# Side-chain substitutions in a nanobody directed at a DUF4160 protein

The target was a DUF4160 domain-containing protein from the Terrabacteria group, possibly a single domain of it: MPELCRFNGLIIRMFFDDVKRHYKPHVHVIYNKYKATIALDGEVLSGKLPAKEMKRVLAWITLREDELYEAWTKAVRKEDFGKINP

The starting binder was a nanobody (VHH) of 119 residues: QVQLVESGGGLVQAGGSLRLSCAASGYTSSIFLVGWYRQAPGKERELVAGILLGSGVTYYADSVKGRFTISRDNAKNTVYLQMNSLKPEDTAVYYCAARVRDFYGTKYWGQGTQVTVSS

Modelled complex:
């Protein structure tokens, strides 16, 4: 799974291979034992994160929303996409 | 379709305050993210503040943190940017932008409103 970013113990990855369960733009987030799939609109699609880490991820999504949507478009097209800054 | 109209810009002395408004119309129920951007002459457009409407989570650029506040009034389909302790460096055209829930997260922009902070 391509990694987009890591910061403050969060690892954020993106790939498009999940057809019917996750049909909207999303990232996969890992923090310690926690895993979550979070849509770029902020909806938690599966899993959970501690409240502090969830807020950090949502703030990062807000900050990097243009880069995240660009990466999603490339992921849908099976094209390479680069990393995104914290 | 979404239309965004900014208002509240103008000329203000350093240390002063302004409140910008971003009024949305059209298919506004699909908006999930609103951001305020600014562009000073010769610089690239930068995100100043953002809000995810579902969670209420906000983001602020370091240059404005503690001075600017983004807020919303869902009943009026309006997002605000309260700008306090203004500095000449805050001089820019301010734009609001909104993303909607569609397959690509289509982004709509307002026309911009000028903010000028004099010394």
């Amino acid at each position: 799974m391509p990694e987009l970013c890591r910061f403050n113990g969060l690892i954020i990855r993106m790939f498009f291979d999940d057809v019917k369960r996750h049909y909207k733009p999303h990232v996969h987030v890992i923090y310690n034992k926690y895993k979550a799939t979070i849509a770029l609109d902020g909806e938690v699609l599966s899993g959970k994160l501690p409240a502090k880490e969830m807020k950090r991820v949502l703030a990062w999504i807000t900050l990097r929303e243009d880069e995240l949507y660009e990466a999603w478009t490339k992921a849908v097209r099976k094209e390479d996409f680069g990393k995104i800054n914290p | 379709q979404v239309q965004l109209v900014e208002s509240g810009g103008g000329l203000v002395q350093a240390g002063g305050s302004l409140r910008l408004s971003c009024a949305a119309s059209g298919y506004t129920s699909s908006i999930f993210l609103v951001g305020w951007y600014r562009q000073a002459p010769g610089k690239e457009r930068e995100l100043v503040a953002g809000i995810l409407l579902g969670s209420g989570v906000t983001y602020y650029a370091d240059s404005v943190k503690g001075r600017f506040t983004i807020s919303r009034d869902n009943a009026k389909n309006t997002v605000y940017l309260q700008m306090n302790s203004l500095k000449p460096e805050d001089t820019a055209v301010y734009y609001c932008a909104a993303r909607v829930r569609d397959f690509y997260g289509t982004k709509y922009w307002g026309q911009g409103t000028q903010v000028t902070v004099s010394s």

Residues are numbered sequentially along each chain, not by an antibody scheme. The target site combined a helical surface, running from K55 to V76, with loop residues including Y23, K24, P25 and L40 to G42. It offered both nonpolar side chains (L58, I61, L63) and acidic ones (D41, E65, D66). All structures and binding outcomes reported here were computed, not measured. Each step was compared with the baseline, the best design up to that point.

## The rim at W72 and the acidic helix

Step 1 combined L33->T in CDR1 with F103->Y in CDR3, and the design ranked higher. L33 had packed against target T62 and E65; threonine kept the contact with E65 and hydrogen-bonded to it, while binder Y37 and K107 lost their bonds to that glutamate. F103 had only grazed target Y23, P25 and W72, whereas tyrosine formed a hydrogen bond to W72. Either new hydroxyl may have helped, and both substitutions entered the baseline.

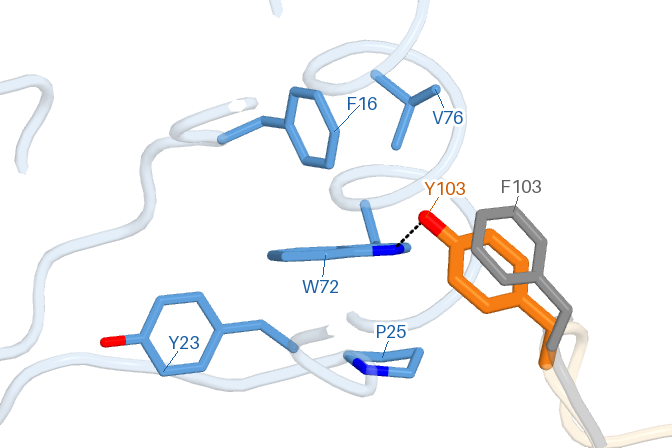
F103->Y beside Y23, P25 and W72, with the old side chain in gray, the new one in orange and target residues in blue. These views use one predicted model apiece and draw its polar contacts as dashes; a bond that most other predictions lack is treated as absent in the text.

With F32->N in CDR1 and L52->N in CDR2, step 2 lowered the predicted affinity. Both asparagines hydrogen-bonded to the backbone of target D41, but position 32 no longer packed against Y69, nor position 52 against L58. The polar bonds apparently did not repay the lost nonpolar contact.

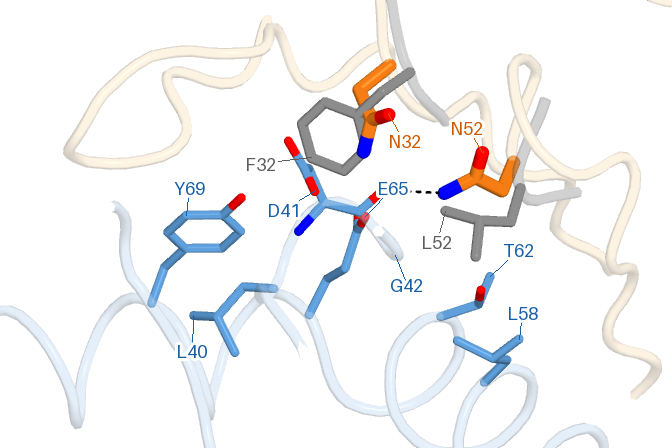
F32->N and L52->N near target D41, L58 and Y69.

Step 3 introduced T33->P, Y59->K, R99->T and R101->I and ranked far worse. No reliable binding pose emerged. The substitutions removed the side chains that had bonded to target E65, D66 and D41, along with the ring lying on T62 and L63, so the damage could not be assigned to any one of them.

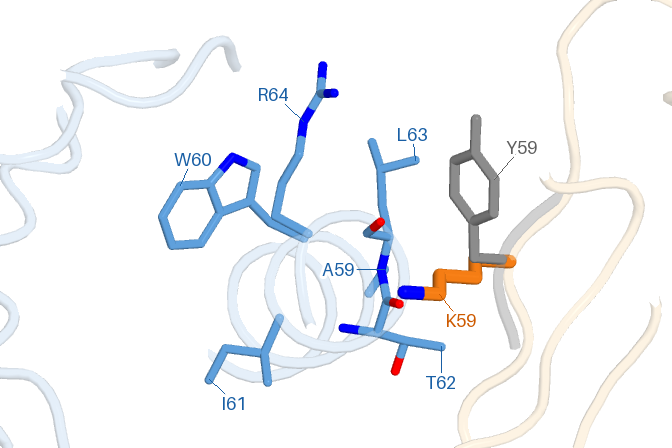
Y59->K near target A59, T62 and L63, with the variant laid onto the earlier design's pose.

T33->N and Y103->F, in step 4, were predicted to destabilize the complex greatly. Asparagine preserved the hydrogen bond to target E65 but not the packing that threonine had supplied. Phenylalanine, lacking a hydroxyl, gave up the bond to W72 and lay against V76 instead. Either loss could have mattered.

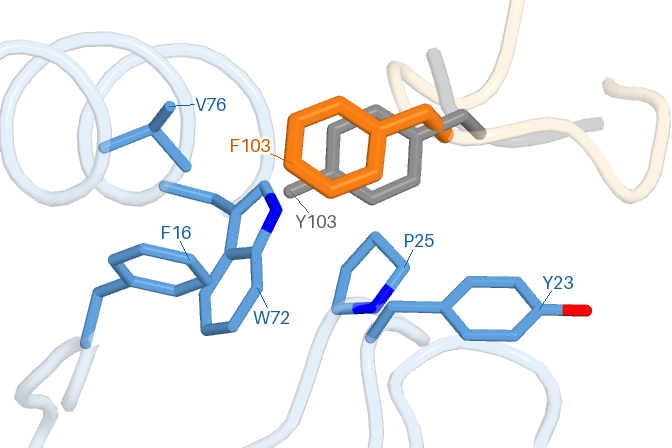
Y103->F near target P25, W72 and V76.

## The surface between D41 and L58

In step 5, L52->F, V57->I and T58->P in CDR2 accompanied R101->S in CDR3, and the modelled interface improved. L52 had packed only against target L58, whereas phenylalanine also reached D41, G42 and I61, bridging loop and helix. I57 retained K55 and L58 but not A59, which position 58 brushed both before and after. S101 replaced a salt bridge to D41 with a hydrogen bond.

Elsewhere, binder F32, L47 and Y59 gained packing against target L40, T62 and A59, respectively. The broader nonpolar fit was a plausible cause, although no substitution was isolated. All four were carried into the new baseline.

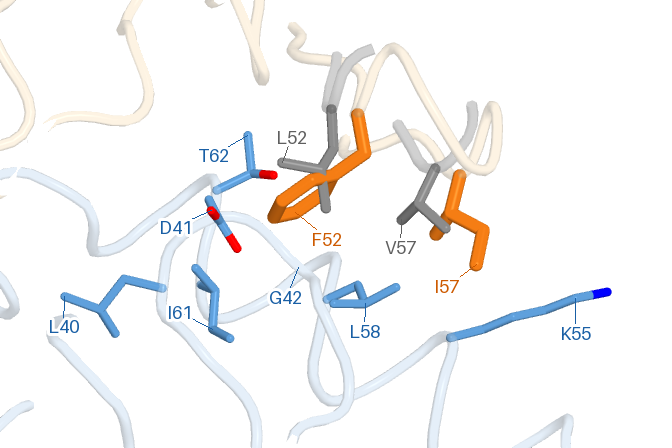
L52->F and V57->I near target D41, G42, K55, L58 and I61.

Step 6, F32->Y with Y104->W, ranked lower. Y32 still packed against target L40 and D41 but met E65 and Y69 through hydrogen bonds instead of packing. Position 104 stayed at the fringe of Y69. Binder S101 lost its packing on D41, and Y103 shifted from P25 toward V76, suggesting that CDR3 had been disturbed.

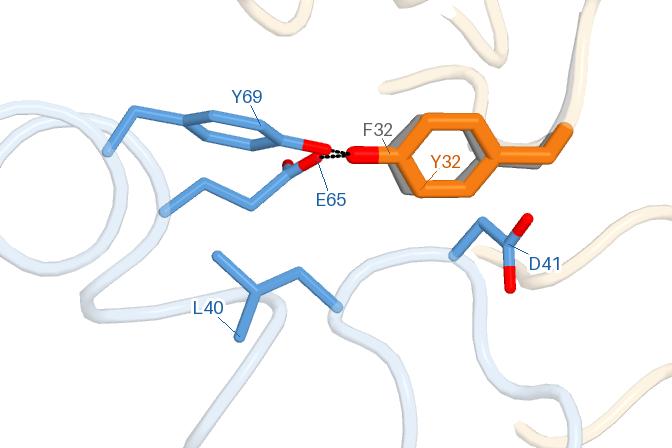
F32->Y among target L40, D41, E65 and Y69.

Predicted affinity fell sharply in step 7, which made I51->L, I57->T, Y59->D and Y104->M. The model could not place the binder with confidence. Positions 51 and 104 had been marginal, but I57 and Y59 had covered the target helix from K55 to L63. Small polar replacements probably suited that largely nonpolar stretch poorly.

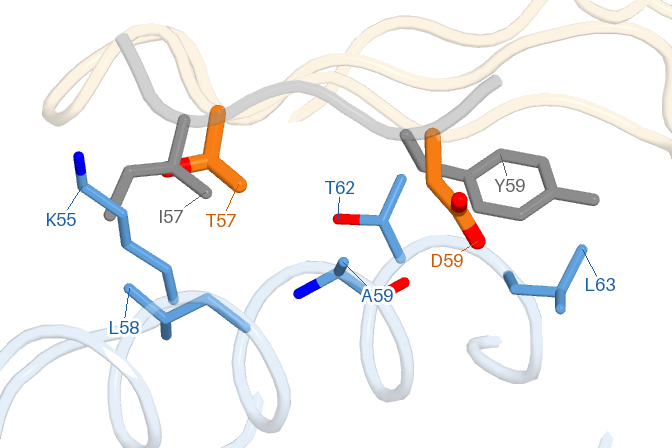
Y59->D and I57->T near target K55, L58, A59, T62 and L63.

Step 8 brought together F52->Y, S101->R, Y104->G and K107->R, and the modelled interface deteriorated severely. Y52 hydrogen-bonded to the backbone of target L40 but lost I61, and binder F32 lost Y69. R101 restored the salt bridge to D41, R107 preserved the one to D66, and G104 remained peripheral. The added hydroxyl may have displaced the ring at 52, or glycine may have loosened CDR3.

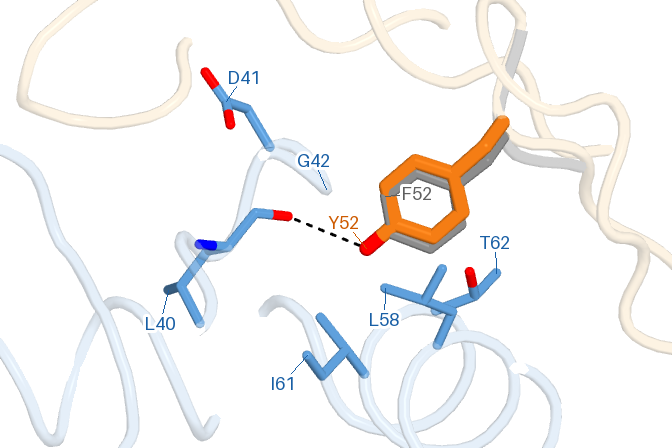
F52->Y near target L40, D41, G42, L58 and I61.

## The helix from A59 to Y69

The variant of step 9, carrying S55->L, Y59->F, R99->I and G105->A, ranked far lower. It had no dependable pose. Binder S55 and G105 had scarcely met the target, while Y59 had rested on A59, T62 and L63. R99 had formed salt bridges with E65 and D66, which isoleucine could not do, making it a likely contributor.

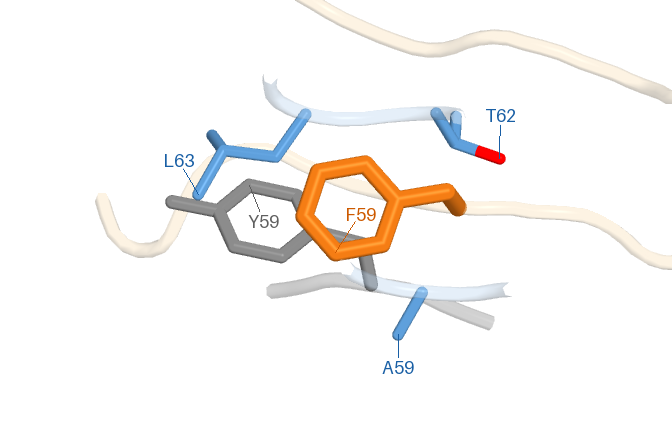
Y59->F near target A59, T62 and L63.

F32->H and I57->V left the predicted affinity essentially unchanged in step 10, and the baseline was kept. Histidine packed against target D41 and hydrogen-bonded to Y69, giving up L40 and E65, while binder S101 lost its packing on D41. Valine touched K55 and L58 as isoleucine had. A polar ring at 32 and a shorter branched chain at 57 thus seemed tolerable, at least together.

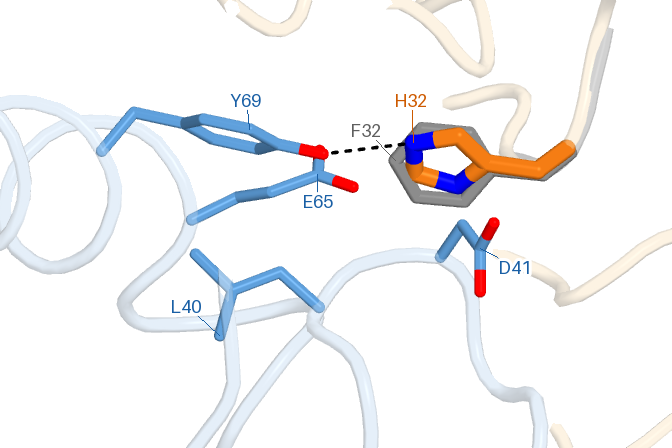
F32->H among target L40, D41, E65 and Y69.

Step 11 paired F52->L with R99->Y and was predicted to destabilize the complex strongly. No trustworthy pose was obtained. Leucine offered less surface for spanning target D41 to I61, but it had been compatible with a pose in earlier designs. Suspicion therefore fell more on the loss of R99, whose charge had complemented E65 and D66.

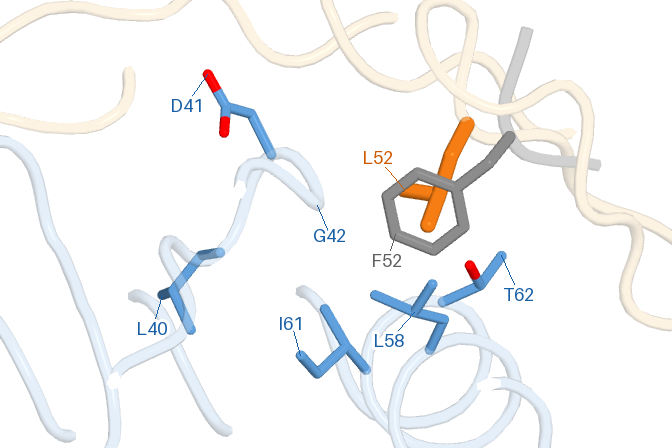
F52->L near target D41, G42, L58 and I61.

## The loops and their helical neighbours

After S55->L and S101->H in step 12, the design ranked much worse. L55 gained packing against target G42, and histidine engaged D41 as serine had. However, binder F32 lost L40, I57 lost K55, and Y103 lost P25. These scattered losses suggested that one or both bulkier side chains had shifted the binder.

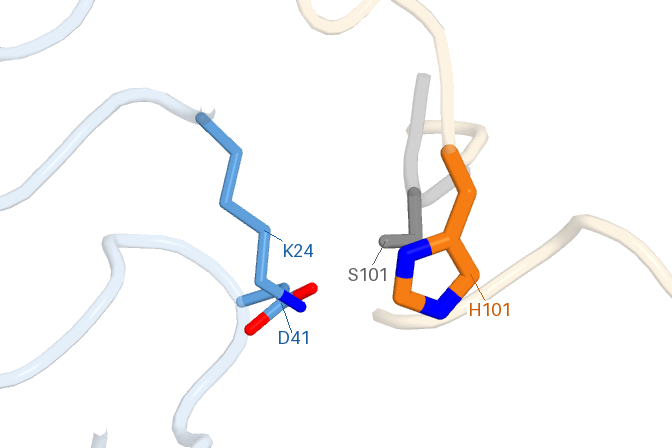
S101->H beside target K24 and D41.

Step 13 made F52->R and I57->P, and predicted affinity dropped steeply. Arginine hydrogen-bonded to target T62 and the D41 backbone but reproduced none of the ring's packing, and proline only skimmed K55 and A59. Binder Y37 gained a hydrogen bond to D66, yet L47 lost T62 and Y59 lost both A59 and T62. As in step 2, new polar bonds seemed a poor exchange for nonpolar contact.

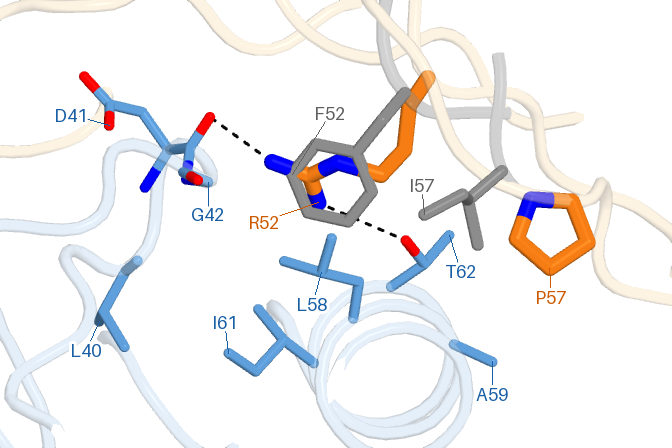
F52->R and I57->P near target D41, L58, A59 and T62.

With R99->K and Y103->Q, step 14 ranked lower. Lysine retained arginine's packing on target E65 and Y69 and its salt bridges to E65 and D66. Glutamine lost tyrosine's packing on P25 and W72 and its hydrogen bond to W72. Binder K107 gained a salt bridge to E65, but T33 lost its hydrogen bond there, F32 lost Y69 and L47 lost L63. The missing ring was the more visible cause, though lysine could not be cleared.

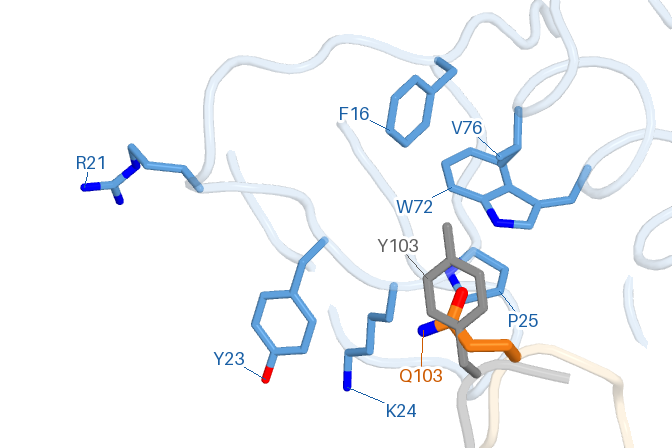
Y103->Q near target Y23, K24, P25 and W72.

Step 15, S101->R with G105->E, ranked level with the baseline, which was retained. R101 formed a salt bridge to target D41 but approached the like-charged K24. E105 packed against P25 and Y69 and hydrogen-bonded to Y69, where glycine had hardly reached, but sat near the acidic D41. Binder K107 gained a salt bridge to E65, while F32 lost L40 and Y69, and Y103 lost P25. Gains and losses appeared to cancel.

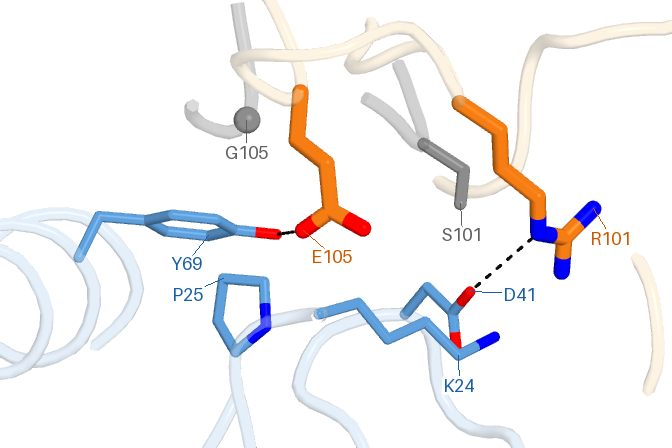
G105->E and S101->R among target K24, P25, D41 and Y69.

The modelled interface deteriorated greatly when step 16 introduced I57->Y and S101->G. Tyrosine reached only the partners isoleucine already had, target K55 and L58. Glycine made no stable contact, leaving D41 without the serine's hydrogen bond, and binder Y103 moved from P25 to V76. CDR3 may have lost an anchor, although the bulk at 57 could also have contributed.

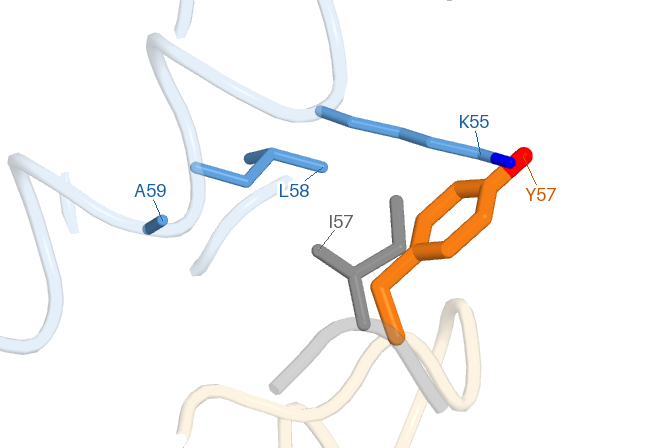
I57->Y near target K55, L58 and A59.

Step 17 combined I51->L, P58->L, Y59->F and Y104->R and ranked far worse. Positions 51, 58 and 104 remained at the edge of the interface. F59 kept target L63 but lost A59 and T62, and the unchanged binder Y103 no longer packed against P25 or W72. The contacts did not explain which substitution caused this second loss.

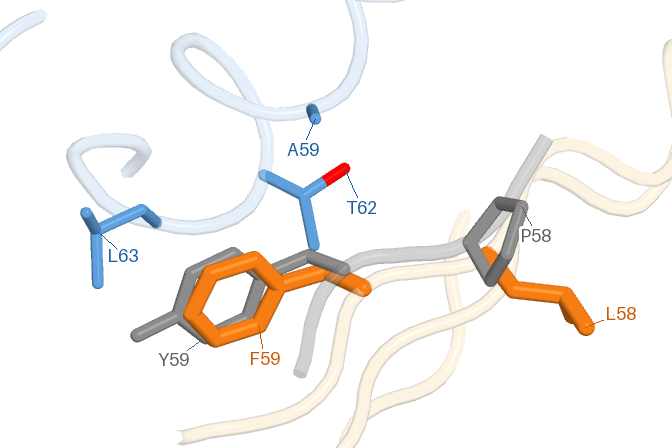
Y59->F and P58->L near target A59, T62 and L63.

## The interface as a whole

The best design was that of step 5, carrying L33->T, L52->F, V57->I, T58->P, R101->S and F103->Y. It ranked far higher than the starting nanobody, and its interface was predicted with confidence.

Its sequence was: QVQLVESGGGLVQAGGSLRLSCAASGYTSSIFTVGWYRQAPGKERELVAGIFLGSGIPYYADSVKGRFTISRDNAKNTVYLQMNSLKPEDTAVYYCAARVSDYYGTKYWGQGTQVTVSS

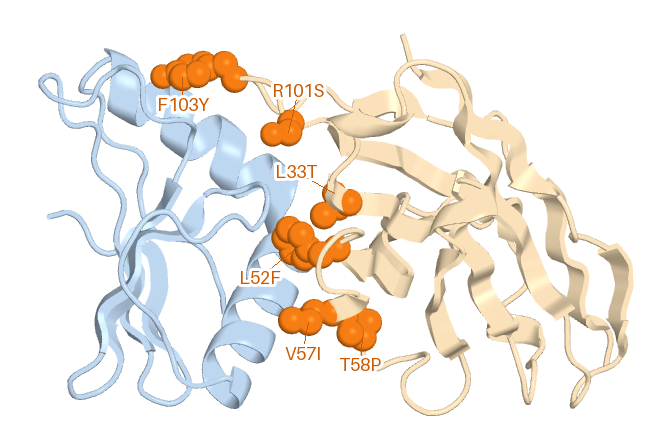
The final complex, with the target in pale blue, the binder in pale orange and side chains that differ from the start as orange spheres.

Because substitutions always came in groups, preferences at single positions remain inferences. The predictions favored nonpolar coverage from the target's L40 to G42 loop across to its helix: phenylalanine at binder position 52, a branched aliphatic side chain at 57, Y59 over A59, T62 and L63, and framework L47 beside it. Position 32 suited phenylalanine, with histidine apparently tolerated.

At the acidic E65 and D66, the predictions favored T33 and positive charges at 99 and 107. Every variant with an uncharged residue at 99 lacked a reliable pose. D41 was well served by serine at 101, with arginine a possible alternative, and P25 and W72 by tyrosine at 103, which offered both a ring and a hydroxyl.

The predictions argued against removing the charge at 99, replacing Y59 or Y103, enlarging S55, leaving D41 without a partner at 101, and placing polar groups at 52, where an added hydrogen bond always came at the expense of packing.